A glutamate on a target helix, met in the starting model by an arginine, a lysine and two aliphatic side chains of the binder, is the most distinctive residue of this site. The target is an Oceanicaulis protein annotated as a membrane-bound proton-translocating pyrophosphatase, possibly just one domain of it, and the binder is a 118-residue nanobody. All structures and binding effects here are computed, and only experiments could confirm them.

Target sequence: MREFGEDETCPRNVDVPSIVVPVESHHYLYGYAFVTPRICLARGVSETRFIERLHFMVDVMVRSAHRHPFHMDDQGVIDREATREVLLSALGEVVDPAQIERLDLLGSDIRPMN

Starting nanobody: EVQLVESGGGLVQPGGSLRLSCTASGMTYRILFMGWYRQAPGNQRELAATINKFGITRYADSVKGRFTISRDKNTVYLQMNSLKPEDTAVYYCHLFPIVGDDLGPNYWGQGTQVTVSS

A model of the two together, with the target as the first chain:
């Protein structure tokens, strides 16, 4: 019997602690997003060895998001594809990008400056 | 389909230089990473150098200061200076693309042999 989630999710994954990153709208800081990145590991990658670099991964993703803030349109929608690209590109600065199968963004919550 | 065409490998004496190149073609995509991995006999394939979509590079400790990765559009280069016998390996081109709105699979070249020997 095949259950949902086991083959459709990333069974070997690392959840990065929630990070706070800037969100822009029309060239101004709109607010901040709270996101939990989930890294799906490629086959044969040691979770234990990968997690050893977790604090470097958090640091580089936050710093990269300041250089390339998330963008929100007039409808209040964040460009999720571009956001994943920013975070994945940053991860490759501190881990071997071939070790990553996918990056998922879990439970993002946006808080405006007010 | 993506095709990775590698060139530049060969036999060189210690202290010599080689320049590897790899051109990605065959489909419309955006590049997230391009890079070079290497595998010596009996070892696992390891990262030598990678460059992301923003031009940020990362190097293995064993090649820092001697190897330089660069990219021009769909072509990635690896300038290898001060080559040592321990650099002997098959060097594989790597592409991690964005295809449409989704992450594409990792693509690998067939490899080019670099041999550093007297």
């Amino acid at each position: 019997m095949r259950e949902f989630g086991e083959d459709e999710t990333c069974p070997r994954n690392v959840d990065v602690p929630s990070i706070v990153v800037p969100v822009e709208s029309h060239h101004y800081l709109y607010g901040y997003a709270f996101v939990t990145p989930r890294i799906c590991l490629a086959r044969g990658v040691s979770e234990t060895r990968f997690i050893e670099r977790l604090h470097f991964m958090v640091d580089v993703m936050v710093r990269s998001a300041h250089r390339h803030p998330f963008h929100m349109d007039d409808q209040g929608v964040i460009d999720r594809e571009a956001t994943r690209e920013v975070l994945l590109s940053a991860l490759g600065e501190v881990v071997d990008p071939a070790q990553i199968e996918r990056l998922d963004l879990l439970g993002s919550d946006i808080r405006p400056m007010n | 389909e993506v095709q990775l065409v590698e060139s530049g490998g060969g036999l060189v004496q210690p202290g010599g230089s080689l320049r590897l190149s790899c051109t990605a073609s065959g489909m419309t995509y955006r590049i997230l990473f391009m890079g070079w991995y290497r595998q010596a006999p009996g070892n696992q394939r390891e990262l030598a150098a990678t460059i992301n979509k923003f031009g940020i590079t990362r190097y293995a400790d064993s090649v820092k200061g001697r190897f330089t990765i660069s990219r021009d559009k769909n072509t990635v280069y690896l300038q290898m200076n001060s080559l040592k016998p321990e650099d002997t390996a098959v060097y594989y081109c790597h592409l991690f693309p964005i295809v449409g709105d989704d992450l594409g699979p990792n693509y690998w070249g067939q490899g080019t042999q670099v041999t550093v020997s007297s």

Numbering runs sequentially along each chain, without an antibody numbering scheme. The glutamate is Glu85, on a helix that also presents Leu88, Ser89 and Glu93. Beyond it, the target's Asp96, Pro97 and Ala98 lie against the nanobody's framework and CDR loops. Each round makes one replacement in the nanobody and is compared with the running best.

Lys53→Ser, in CDR2, increases predicted affinity greatly. The lysine forms a salt bridge with the target's Glu85, whereas serine hydrogen-bonds to both Glu85 and Ser89. The binder's His94 also gains contact with the target's Ala98. A short hydroxyl side chain seems to fit against this helix better than a long, flexible cation. Ser53 is carried forward.

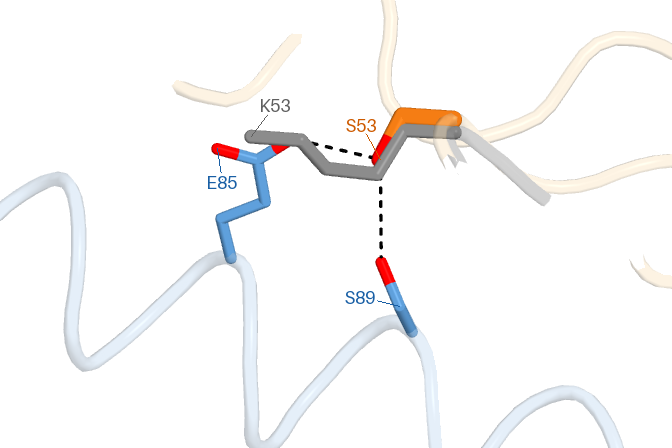
Lys53→Ser beside the target's Glu85 and Ser89, with the old side chain gray, the new one orange and target residues blue. Each close-up shows one of several predicted models, with close polar atoms joined by dashes; the text goes by what most predictions agree on, which may be fewer bonds.

With Phe33→Tyr in CDR1, predicted affinity decreases sharply. Phenylalanine rests on the target's Leu88, Ser89, Gly92 and Pro97, and the tyrosine variant cannot be placed reliably. This largely nonpolar patch may have neither room nor a partner for a hydroxyl.

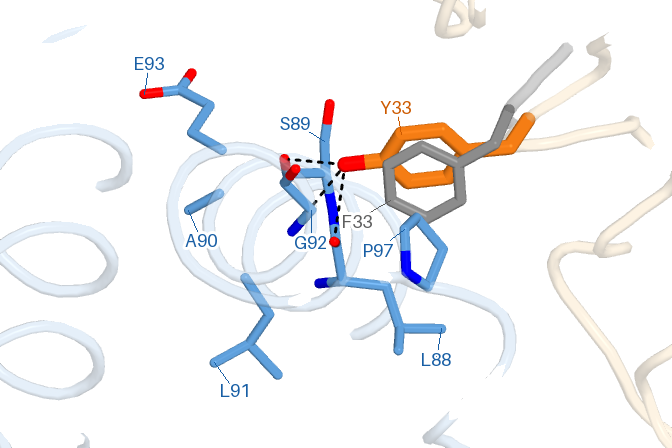
Phe33→Tyr with the target's Leu88, Ser89, Gly92 and Pro97.

Arg58→Phe, in CDR2, brings a large decrease in predicted affinity. Arginine lies against the target's Glu93 and Val95 and hydrogen-bonds to the Val95 backbone. The variant's binding geometry is uncertain, but a phenyl ring cannot make that bond, which may account for the loss.

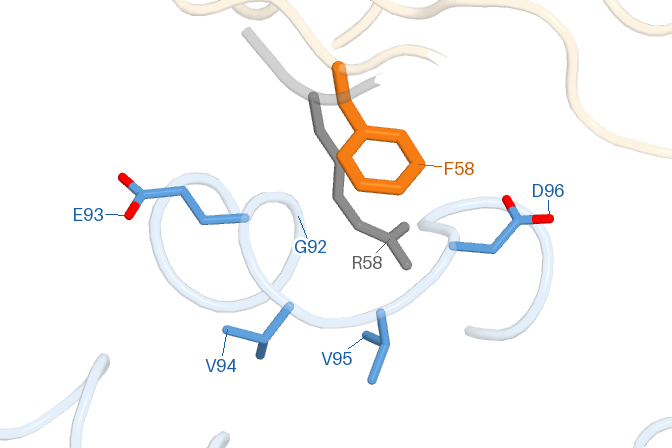
Arg58→Phe beside the target's Glu93, Val94 and Val95.

Predicted affinity decreases steeply with Ile56→Leu, also in CDR2. Isoleucine touches the target's Glu93, and its isomer yields no dependable model of the complex. Size and polarity hardly change, so side-chain shape may matter, although this contact alone does not explain so large an effect.

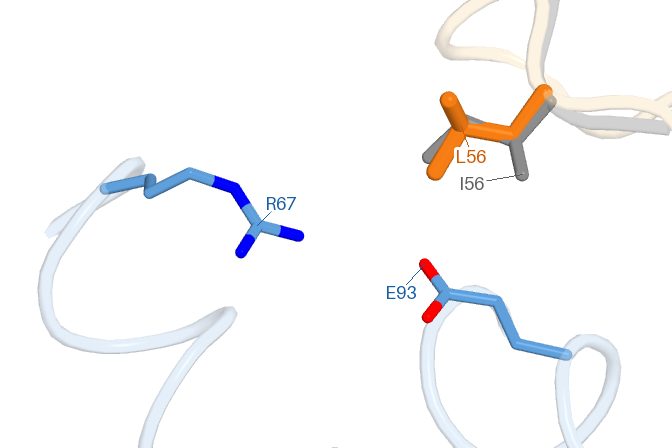
Ile56→Leu with the target's Arg67 and Glu93.

In CDR3, Phe96→Met decreases predicted affinity markedly. The ring leans on the target's Ile100, while the methionine variant has no well-defined placement. Perhaps the flexible thioether gives up the ring's packing without offering a strong polar interaction in return.

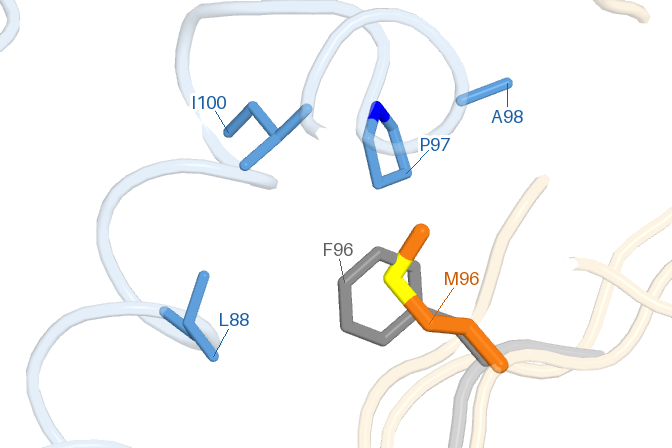
Phe96→Met near the target's Pro97, Ala98 and Ile100.

For Ile56→Val, the decrease in predicted affinity is large. Valine keeps the branch next to the backbone but is a carbon shorter, and the model no longer docks convincingly. Together with the leucine result, this suggests that both isoleucine's reach and its branching count beside the target's Glu93.

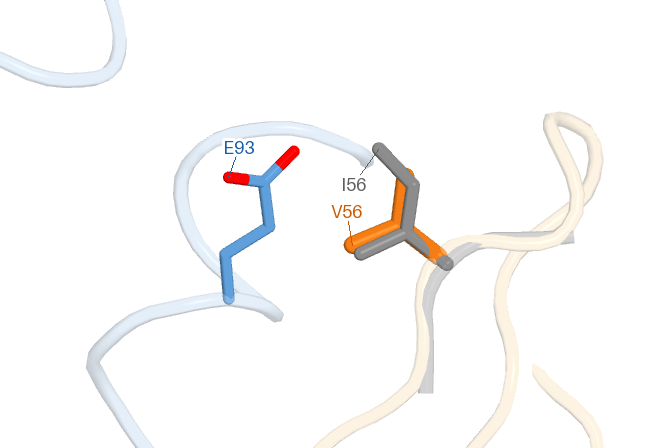
Ile56→Val next to the target's Glu93.

Gly104→Thr, in CDR3, causes predicted affinity to decrease heavily. Either residue only grazes the target's Glu101. The losses appear in CDR2, where Ser53 gives up its hydrogen bond to the target's Ser89 and Arg58 its packing against Glu93. Glycine may permit a loop shape that threonine resists, with consequences for how the whole nanobody sits.

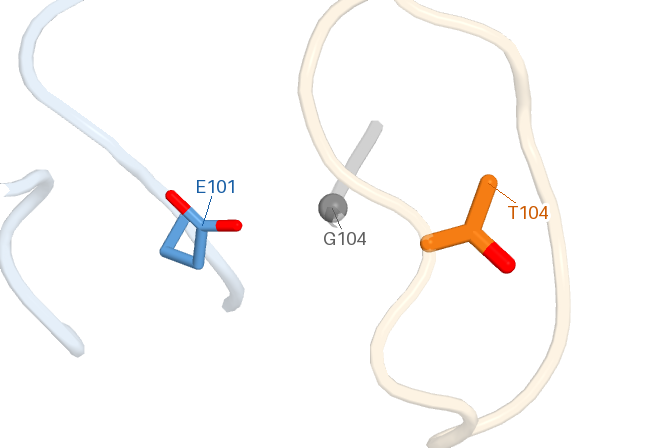
Gly104→Thr beside the target's Glu101.

When CDR1 takes Leu32→Trp, predicted affinity decreases by a wide margin. Leucine nestles against the target's Glu85 and Leu88, and no trustworthy arrangement emerges with tryptophan. The indole is probably too bulky for a position so close to the helix.

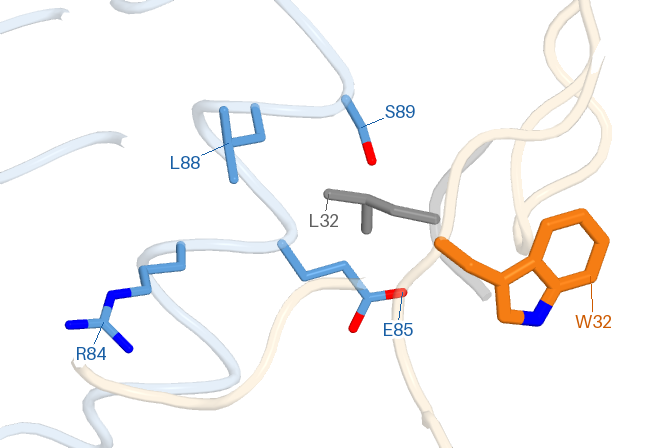
Leu32→Trp, laid onto the earlier design's pose, with the target's Arg84, Glu85, Leu88 and Ser89.

Phe54→Tyr, in CDR2, strongly decreases predicted affinity. Phenylalanine fits among the target's His68, Glu85, Val86 and Ser89, but the tyrosine variant's position on the target is unresolved. As at binder position 33, the added hydroxyl could crowd the site or be buried without a partner.

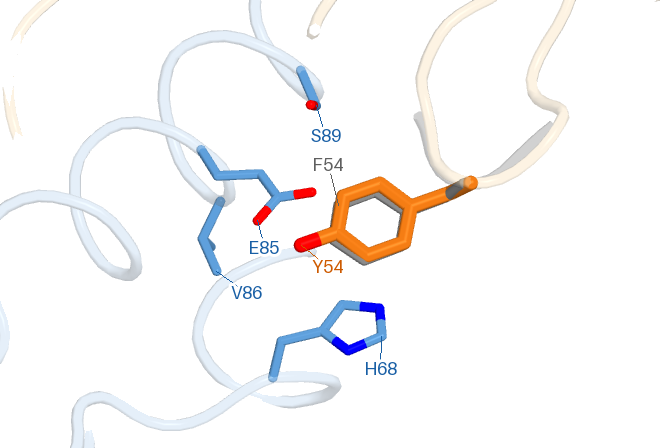
Phe54→Tyr, laid onto the earlier design's pose, among the target's His68, Glu85, Val86 and Ser89.

Predicted affinity increases with Phe96→Arg. In place of packing on the target's Ile100, arginine hydrogen-bonds to the backbone of Pro97 and Ile100, and the binder's Asp101 gains a salt bridge with the target's Arg80. There are costs: the binder's Arg58 and Asn106 lose backbone bonds to the target's Val95 and Ile100 respectively, and Arg58 comes near the like-charged target Arg53. Reaching backbone carbonyls, which neither phenylalanine nor methionine can bond to in this way, plausibly outweighs these losses. Arg96 joins Ser53 in the running best.

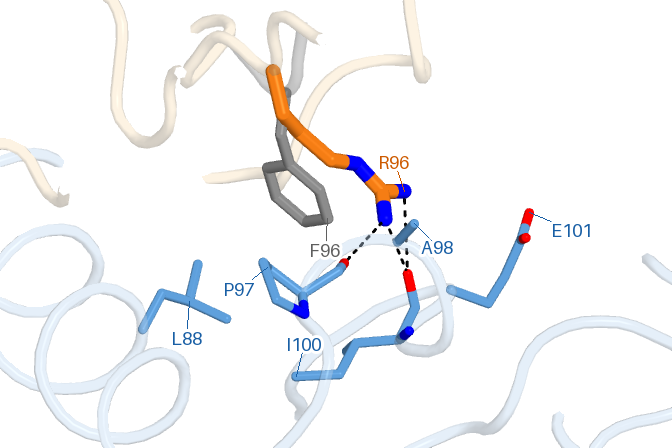
Phe96→Arg with the target's Pro97, Ala98, Ile100 and Glu101.

Asn106→Asp, in CDR3, decreases predicted affinity. Asparagine packs against the target's Ala98 and hydrogen-bonds to its backbone, whereas aspartate only brushes it, and the binder's Trp108 also loses touch with Ala98. New contacts, including a salt bridge from the binder's Asp101 to the target's Arg84, do not compensate. The likely cause is loss of the amide donor.

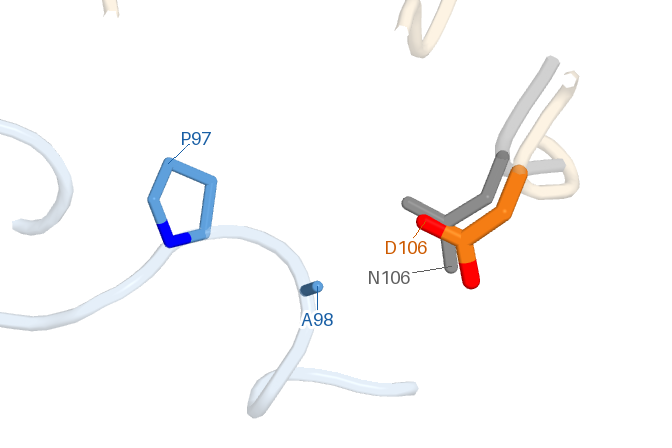
Asn106→Asp beside the target's Pro97 and Ala98.

An increase in predicted affinity follows Ile98→Leu in CDR3. Both isomers lie against the target's Glu81, Arg84 and Glu85, and the binder's Arg30 now also packs on Glu85. Leucine may fit the carbon stems of these charged residues more closely, though the contacts say little about why. Leu98 is kept.

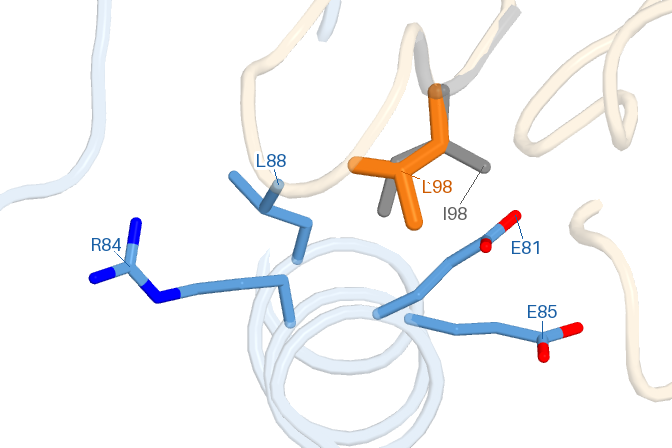
Ile98→Leu against the target's Glu81, Arg84, Glu85 and Leu88.

With Leu98→Asp, predicted affinity decreases drastically. Nonpolar packing gives way to a carboxylate close to the target's Glu81 and Glu85, where repulsion is likely. The binder's Asp101 loses its salt bridge with the target's Arg80, and Phe54 its contact with Glu85. A new contact between the binder's Asp102 and the target's Arg102 does not make up for this.

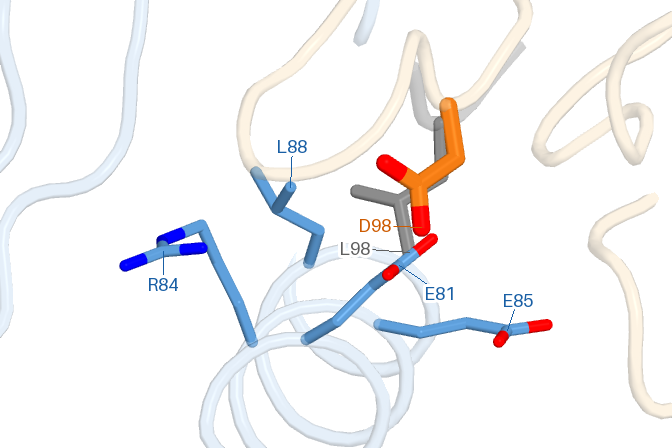
Leu98→Asp near the target's Glu81, Arg84 and Glu85.

Arg96→Gln decreases predicted affinity. Glutamine scarcely reaches the target's Pro97 and Ile100, so arginine's backbone hydrogen bonds disappear. The binder's Asp101 also loses a backbone bond with the target's Arg84, while Leu103 picks up the target's Glu101. Polarity alone appears insufficient without arginine's length and charged tip.

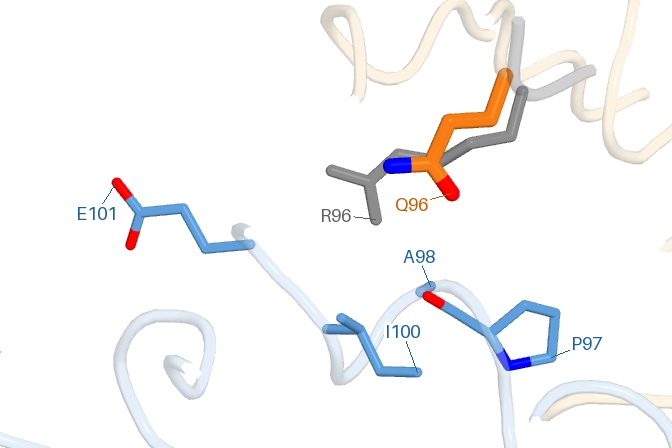
Arg96→Gln with the target's Pro97, Ala98 and Ile100.

Leu32→Glu produces a large decrease in predicted affinity. It puts an acid where leucine meets the target's Glu85 and Leu88, and the resulting complex is too uncertain to read contacts from. Taken with tryptophan, this points to a position suited to a medium-sized nonpolar side chain.

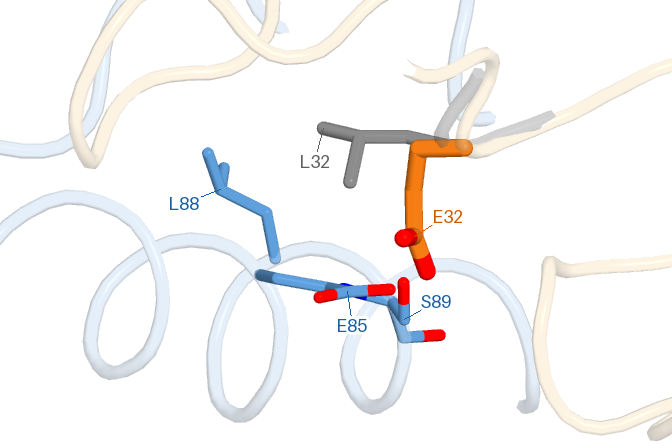
Leu32→Glu, laid onto the earlier design's pose, beside the target's Glu85, Leu88 and Ser89.

Predicted affinity is essentially unchanged by Arg30→His in CDR1. Arginine forms salt bridges with the target's Glu81 and Glu85, while histidine packs on and hydrogen-bonds to Glu85 alone. The bridges may be worth little more than that bond, perhaps because water competes for them. The running best retains Arg30.

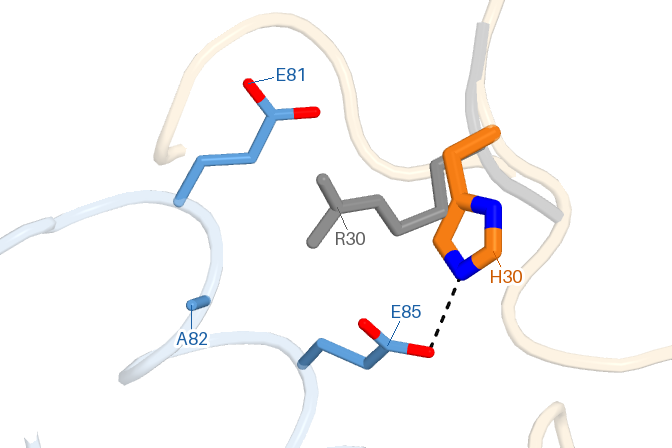
Arg30→His near the target's Glu81, Ala82 and Glu85.

With Asn106→Gly, predicted affinity decreases. The packing and backbone bond at the target's Ala98 vanish, and glycine makes no lasting contact. The binder's Arg96 gains a bond to the target's Glu101 backbone, but the binder's Arg30, Leu98 and Asp101 all lose contacts along the helix. As with aspartate, the missing amide seems to matter.

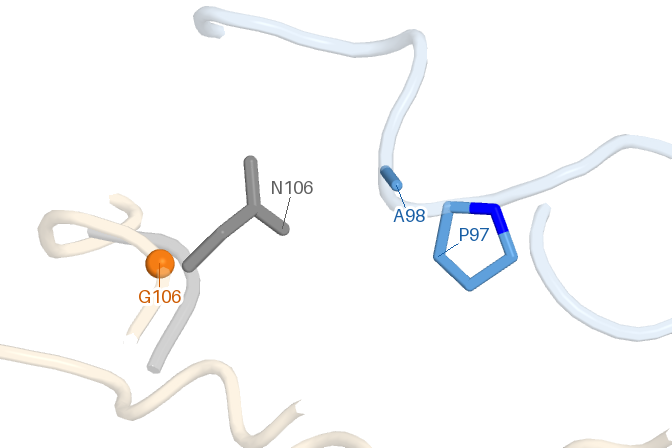
Asn106→Gly beside the target's Pro97 and Ala98.

The best design overall carries Lys53→Ser/Phe96→Arg/Ile98→Leu. Its predicted affinity is greatly increased over the start, and its interface is modelled with confidence.

Final nanobody: EVQLVESGGGLVQPGGSLRLSCTASGMTYRILFMGWYRQAPGNQRELAATINSFGITRYADSVKGRFTISRDKNTVYLQMNSLKPEDTAVYYCHLRPLVGDDLGPNYWGQGTQVTVSS

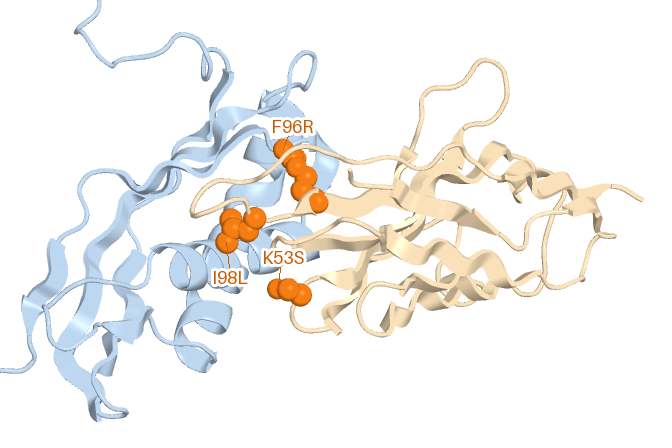
The whole final complex, with the target pale blue, the binder pale orange and side chains that differ from the start as orange spheres.

The predictions favor closely fitted nonpolar side chains along the target helix from Glu81 to Glu93: the binder's Leu32, Phe33, Phe54, Ile56 and Leu98. They prefer a small hydroxyl at binder position 53, linking the target's Glu85 and Ser89, and accept arginine or histidine at position 30. Along the target stretch from Val95 to Ile100, they favor hydrogen-bond donors that can reach the backbone, notably the binder's Arg96 and Asn106, with Arg58 retained at one end and Gly104 kept in CDR3. They disfavor acids facing the target's Glu81 and Glu85, tyrosine in place of the binder's Phe33 or Phe54, a bulky ring at position 32, shorter or non-donating side chains at 96 and 106, and even conservative aliphatic replacements at 56.